Scientist: The target is the FtsK gamma domain-containing protein from Paenibacillus.

Target sequence: MNEITQEYIDDSIKKANGIYDEIVGKAKSNGVIYVEWVMRTFSVNWYGASYVIERMEDEGLCGSWQKEGYRKMF

Starting minibinder: SAKKMLKLFLQNFMSAFYYDPEDALDFILILQPVFNAMQGVDEKIKKKVSELLDKAITIAKKAVQEGAENWEKDREKVEDEIDKVLEKV

Modelled complex:
């Protein structure tokens, strides 16, 4: 996997979006969300994890990036 | 957009330093190929971030192998450099 195409990125996002509600639910239970936790817990890559966290922020479900790396779930 | 992806990447890179050294090393090793494959990054920024990733790996390996006595001191230098790059993005 030495070549990252737009198709690969789009597929990564589609996979993560397909389980979005599951990610939100578990993140709310956890109280915080961060990229490494999403990747590890749901077996999605960086592109998918980054996208769904930005989506949650856009939807008002979590706070902005903090220096410590976590975002607070609301 | 390439600018937004780079910003998110640098934020994730910065956050790795809040892990224990072993976990930080593991995450940074995952991040390095993501960055190397990233398109649309200014050449000056790409060179700088590639150097910071290498330095971060070296520092994290040292902390894992020799103990974490200097981990916080060594990582702060890299964190400061990442902050400077983030200001430009």
């Amino acid at each position: 996997m030495n070549e990252i195409t737009q198709e690969y990125i789009d597929d990564s996002i589609k996979k993560a979006n397909g389980i979005y509600d599951e990610i939100v639910g578990k993140a709310k239970s956890n109280g915080v969300i961060y990229v490494e936790w999403v990747m590890r817990t749901f077996s999605v890559n960086w592109y998918g994890a980054s996208y769904v966290i930005e989506r949650m922020e856009d939807e008002g479900l979590c706070g902005s990036w903090q220096k410590e790396g976590y975002r607070k779930m609301f | 957009s390439a600018k937004k992806m780079l910003k998110l990447f640098l934020q994730n890179f910065m956050s790795a330093f809040y892990y224990d050294p072993e976990d930080a090393l593991d995450f940074i090793l995952i991040l390095q190929p993501v960055f190397n494959a990233m398109q649309g990054v200014d050449e000056k920024i790409k060179k700088k971030v590639s150097e910071l990733l290498d330095k971060a790996i070296t520092i994290a390996k040292k902390a894992v192998q020799e103990g974490a006595e200097n981990w916080e001191k060594d990582r702060e230098k890299v964190e400061d450099e990442i902050d400077k790059v983030l200001e430009k993005v």

Colleague: All the structures and outcomes here are computed predictions, untested by experiment.

Scientist: What does V34K do to the starting binder?

Colleague: Its predicted effect is negative, so the start remains the incumbent, our best design so far. Val34, in the binder's second helix, rests against target Trp46, and with lysine there is no reliable bound model. A charged side chain probably suits that aromatic surface poorly.

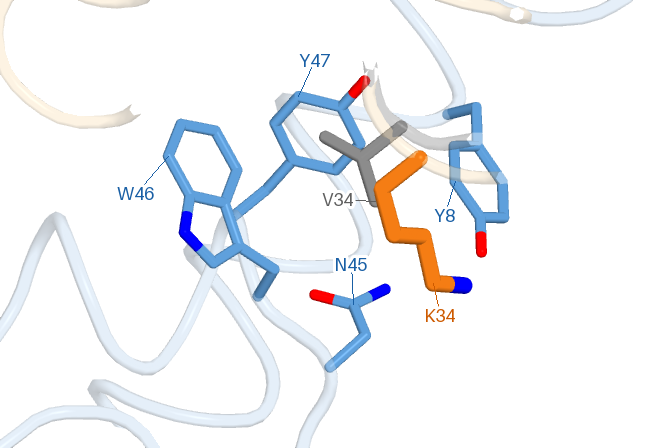
V34K beside target Trp46 and Tyr47, with the old side chain gray, the new one orange and target residues blue. Here and below, any dashes link polar atoms that lie close in one sampled model; a bond that most other predictions lack is treated as absent in the text.

Scientist: How about M5L/S15D/F27Y/A37M?

Colleague: The predicted effect is neutral, and the incumbent stays. Binder Leu5 keeps methionine's contact with target Trp46 but loses Tyr47, while binder Tyr27 only grazes target Glu36, where phenylalanine packed. Binder Asp15 still hydrogen-bonds to target Trp65, and binder Met37 still meets target Ile4. A salt bridge appears between binder Lys4 and target Asp58, so gains and losses may cancel.

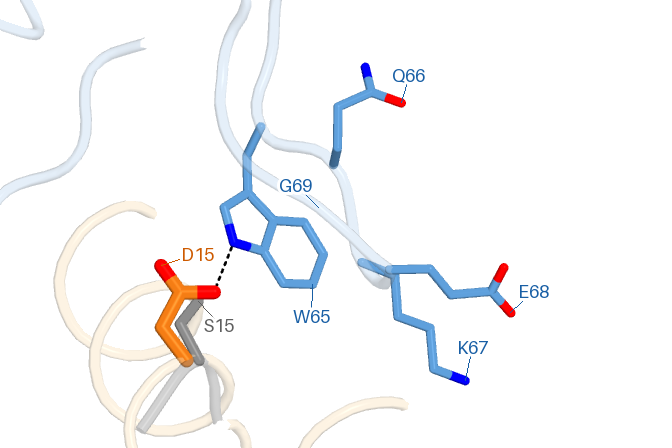
S15D with the target loop from Trp65 to Gly69.

Scientist: And I30T?

Colleague: Neutral in the prediction, so it isn't kept. In the binder's second helix, Ile30 hardly reaches target Met39, whereas threonine settles against it. That closer contact brings no evident benefit.

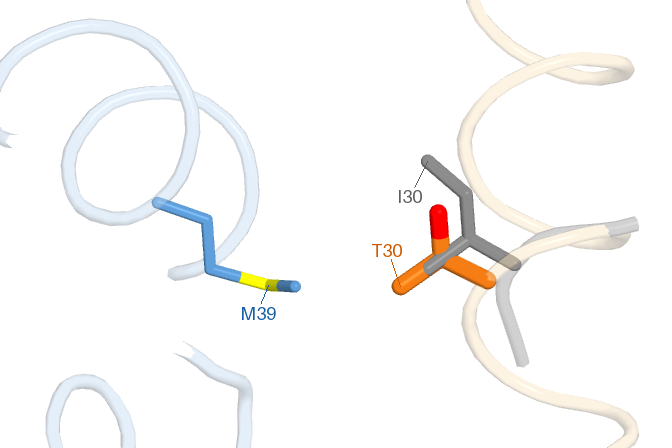
I30T next to target Met39.

Scientist: What happens with M14F?

Colleague: The predicted effect is positive, making this design the incumbent. Met14, in the binder's first helix, lies against target Trp65; phenylalanine keeps that contact and also reaches target Lys67. Its ring plausibly covers the tryptophan and the lysine's hydrocarbon stem better, although binder Asn12 stops packing against target Trp46.

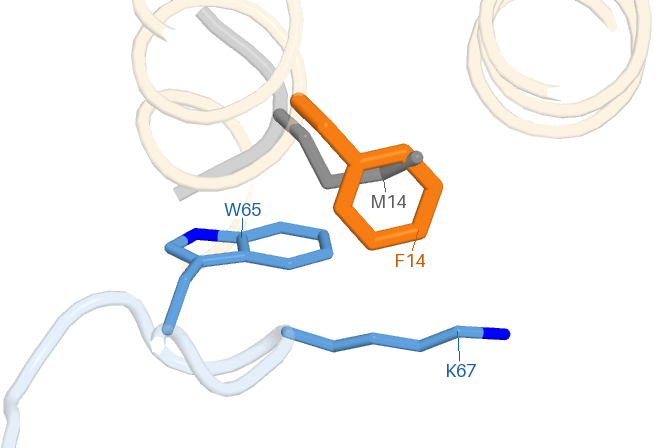
M14F with target Trp65 and Lys67.

Scientist: What about Q11F, on the same helix?

Colleague: That has a negative predicted effect and is dropped. Binder Gln11 leans on target Trp65 and hydrogen-bonds to it through the binder backbone. With phenylalanine, the binder's placement becomes uncertain. A backbone bond needn't depend on glutamine, so the ring's bulk may be the trouble.

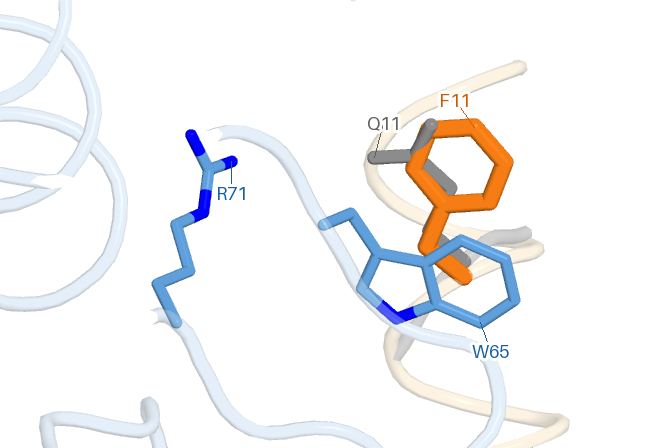
Q11F near target Trp65 and Arg71.

Scientist: How does Q11F/S15A/Y18R/D83N fare?

Colleague: The predicted effect is strongly negative, and the incumbent stands. Besides binder Gln11, this changes binder Ser15, which hydrogen-bonds to the target's Trp65 and its Lys67 and Gly69 backbone. It also replaces binder Tyr18, lying along target Lys67 and Glu68, and binder Asp83, salt-bridged to that lysine. No dependable complex emerges. Disturbing so much around one target loop probably adds to the cost of Q11F, though the shares can't be separated.

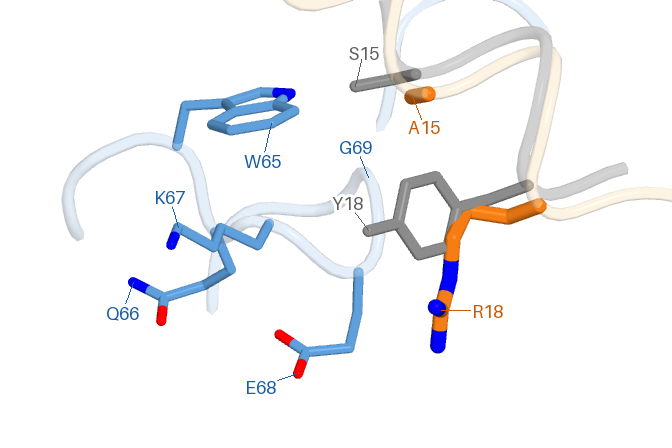
S15A/Y18R beside target Trp65 through Gly69.

Scientist: And Q11F/Y19N/F27G/V34F?

Colleague: Here the prediction is negative, so none is kept. In the incumbent, binder Tyr19 and Phe27 touch target Glu36, and binder Val34 touches target Trp46 and Tyr47. The new design can't be placed with confidence. Since Q11F is unfavorable alone, we learn little about the other substitutions.

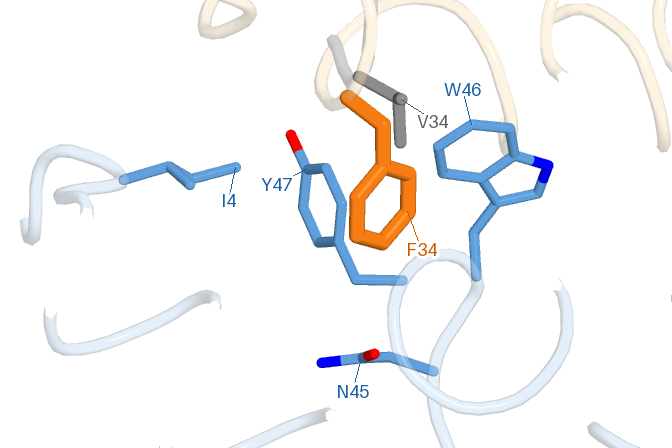
V34F among target Ile4, Asn45, Trp46 and Tyr47.

Scientist: What does S15G do by itself?

Colleague: Its predicted effect is negative, and serine stays. Glycine loses the hydrogen bonds to the target's Trp65 and loop backbone, merely brushing target Lys67, Glu68 and Gly69. A new contact between binder Leu86 and target Trp65 doesn't compensate. The missing hydroxyl is a likely cause, and glycine may also loosen the helix.

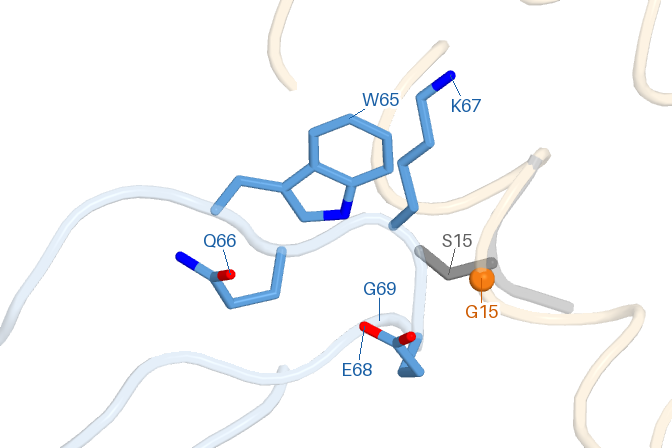
S15G with target Trp65, Lys67, Glu68 and Gly69.

Scientist: What comes of M5F?

Colleague: A positive predicted effect, so it joins M14F in the incumbent. Binder Met5, in the first helix, touches only target Trp46 at this stage. Phenylalanine spans target Ile9, Trp46 and Tyr47, suggesting that a broad ring fills this hydrophobic patch better. Binder Tyr19 also gains a hydrogen bond to target Glu36.

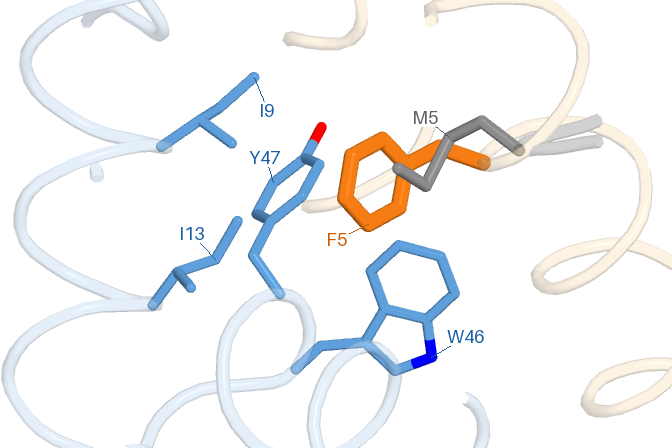
M5F with target Ile9, Ile13, Trp46 and Tyr47.

Scientist: How about L31D?

Colleague: The predicted effect is strongly negative, and leucine is retained. Binder Leu31, in the second helix, only skims target Trp46, yet aspartate leaves no trustworthy bound arrangement. So light a contact hardly explains that. Perhaps the charge is costly beside the tryptophan, or disrupts the binder's own packing.

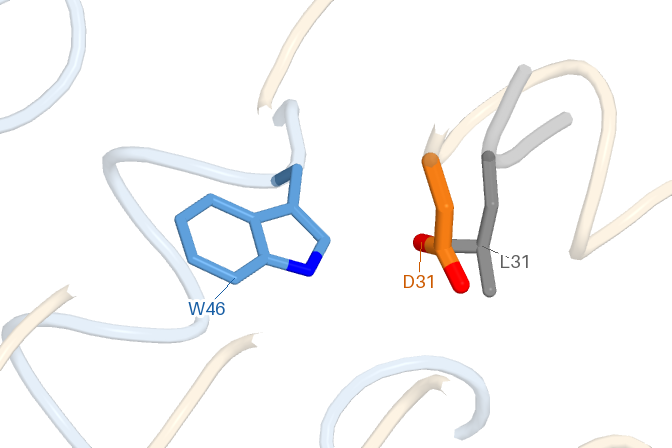
L31D beside target Trp46.

Scientist: And S15Y?

Colleague: Strongly negative in the prediction, so the incumbent holds. Binder Ser15 sits close enough to the target loop to bond with its Trp65 and backbone, and tyrosine leaves the docking unresolved. It has a hydroxyl too, but at the end of a ring that probably cannot fit.

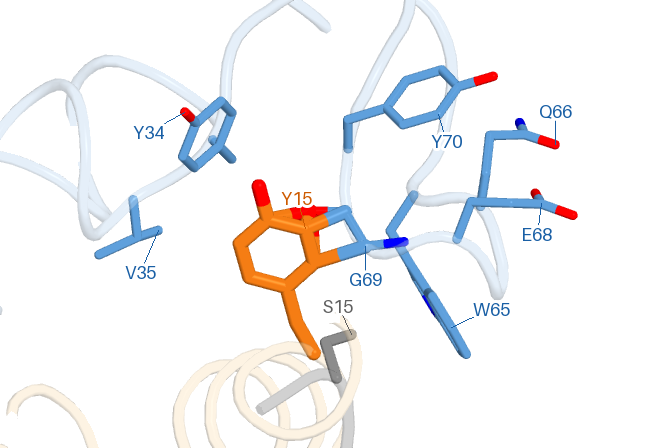
S15Y amid target Tyr34, Trp65, Gly69 and Tyr70.

Scientist: What is the result of F9L?

Colleague: Its predicted effect is positive, and it is carried forward. At this position in the binder's first helix, both side chains rest on target Trp46, while binder Tyr19 loses its hydrogen bond to target Glu36. The contacts don't explain the gain.

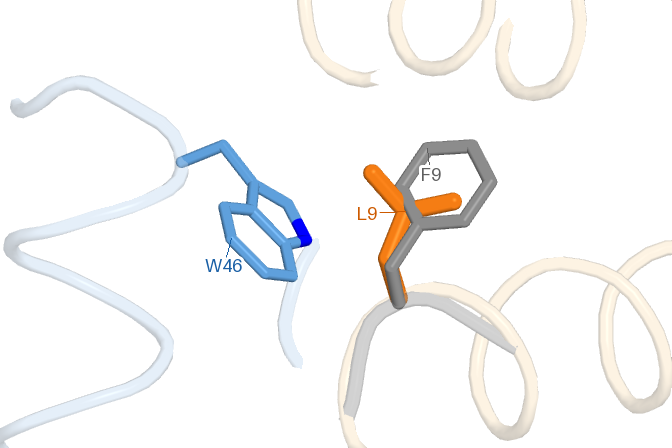
F9L next to target Trp46.

Scientist: What about K4H/F5M/S15W/A37L?

Colleague: The predicted effect is strongly negative, and the design is set aside. It reverses the favorable M5F and alters binder Lys4 and Ala37, which touch target Glu54 and Ile4 respectively. It also puts tryptophan in place of the hydrogen-bonding binder Ser15. No credible complex results. Crowding like that suspected for S15Y is plausible, but isn't isolated here.

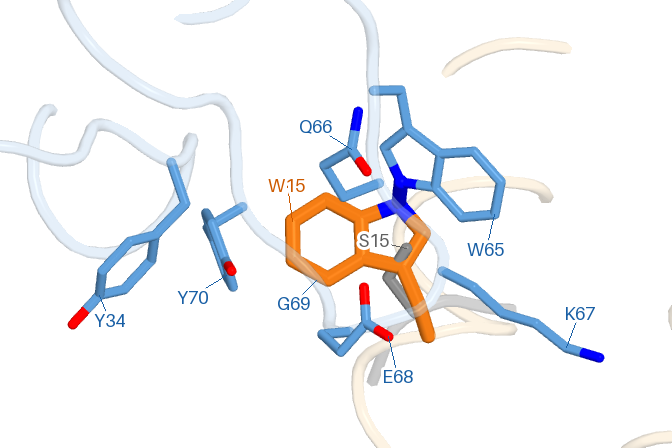
S15W with target Tyr34 and Trp65 through Tyr70.

Scientist: How does Y18F/V34I/Q39N/E79M do?

Colleague: This design's predicted effect is positive, and it becomes the incumbent. Binder Phe18 keeps tyrosine's contacts with target Lys67 and Glu68, and binder Ile34 keeps valine's with target Trp46 and Tyr47. In a binder loop, Asn39 preserves the hydrogen bond to target Ile4's backbone and adds contact with target Glu3, though binder Ala37 stops packing against that isoleucine. Binder position 79 has no lasting target contact either way. Similar side chains may refine the fit, but no single substitution can take the credit.

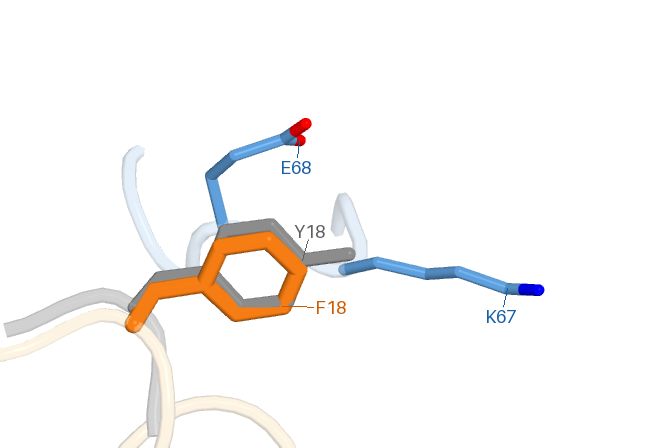
Y18F alongside target Lys67 and Glu68.

Scientist: And F5Y/L8F/S15R/L31F?

Colleague: The prediction is strongly negative, leaving the incumbent in place. Binder Phe5, Leu8 and Leu31 all press on target Trp46, and each grows larger, while a long arginine replaces binder Ser15 at the target loop. The binding geometry becomes uncertain. Either site, or both, could be overcrowded.

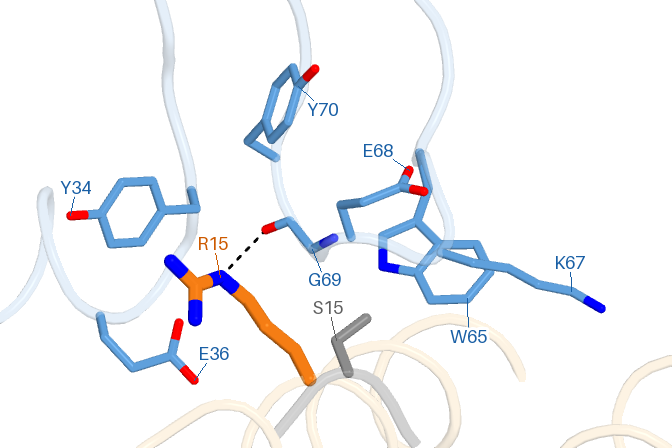
S15R near target Glu36, Trp65, Lys67 and Gly69.

Scientist: What happens with N12D/Y19P/L53F?

Colleague: Together they have a positive predicted effect, and all enter the incumbent. Binder Asp12, like asparagine, touches target Val35 and hydrogen-bonds to target Trp46; its carboxylate may accept that bond more strongly. In the binder's loop, Pro19 gives up tyrosine's faint contact with target Tyr34 and Glu36. Position 53, in its third helix, makes no steady target contact before or after. Those substitutions might help the fold, so the source of the gain is unresolved.

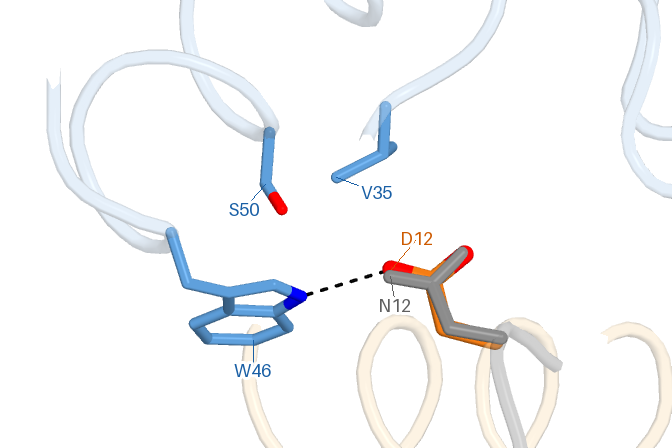
N12D with target Val35, Trp46 and Ser50.

Scientist: How about F5Q/L8W/F14Y/E51K?

Colleague: The predicted effect is strongly negative, so the incumbent remains. Binder Gln5 keeps target Trp46 but loses Ile9 and Tyr47. Binder Trp8 leaves target Trp46, lying instead against target Ile53, Glu54 and Arg71. Binder Tyr14 retains phenylalanine's partners, and position 51 still has none. Some contacts appear elsewhere, including binder Asp83's salt bridge to target Lys67, but binder Ala37 loses its backbone hydrogen bond to target Ile4. Poorer coverage of the hydrophobic patch may be the main cost.

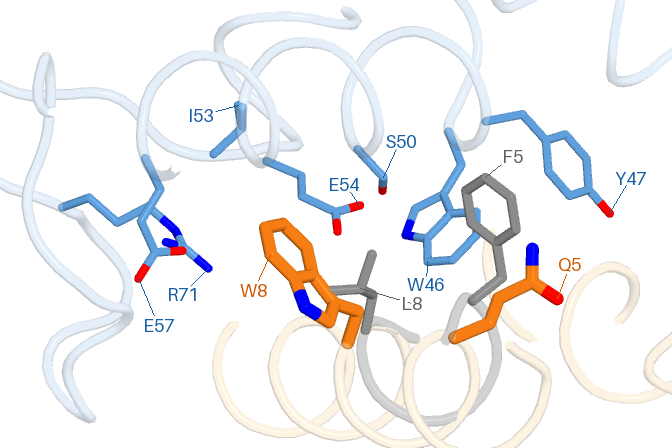
F5Q/L8W with target Trp46, Tyr47, Ile53, Glu54 and Arg71.

Scientist: Which design is best overall?

Colleague: The one carrying M5F/F9L/N12D/M14F/Y18F/Y19P/V34I/Q39N/L53F/E79M. Relative to the start, the predicted effect is strongly positive, and its interface is modelled with confidence.

Its sequence: SAKKFLKLLLQDFFSAFFPDPEDALDFILILQPIFNAMNGVDEKIKKKVSELFDKAITIAKKAVQEGAENWEKDREKVMDEIDKVLEKV

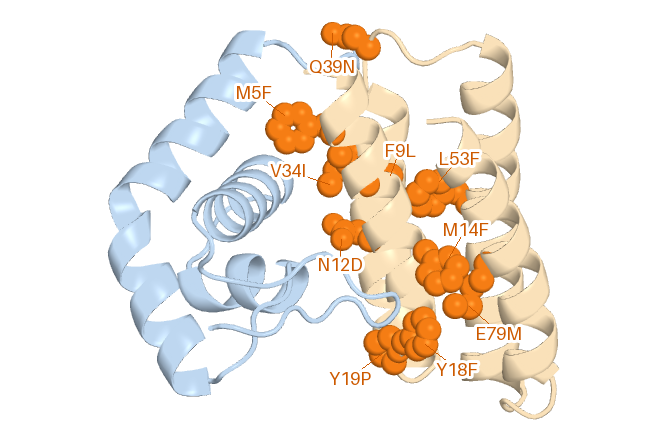
The whole final complex, with the target pale blue, the binder pale orange and side chains that differ from the start as orange spheres.

Scientist: So what does this target want from a binder?

Colleague: The predictions favor covering two sites, each centered on a target tryptophan. Around target Trp46 and Tyr47, they favor hydrophobic binder side chains: phenylalanine at 5, leucines at 8, 9 and 31, and valine or isoleucine at 34, with aspartate or asparagine at 12 supplying a hydrogen bond. Larger isn't always preferred, since leucine beats phenylalanine at 9.

At the target loop from Trp65 to Gly69, they favor binder Phe14, an aromatic ring at 18, glutamine at 11 and a small hydrogen-bonding residue at 15. Serine serves there, and aspartate is tolerated in one combination. Binder Ala37 and Asn39 add hydrogen bonds to the backbone of target Ile4.

On the binder, the predictions argue against aspartate at 31, lysine at 34, phenylalanine at 11, and either glycine or a bulky side chain at 15.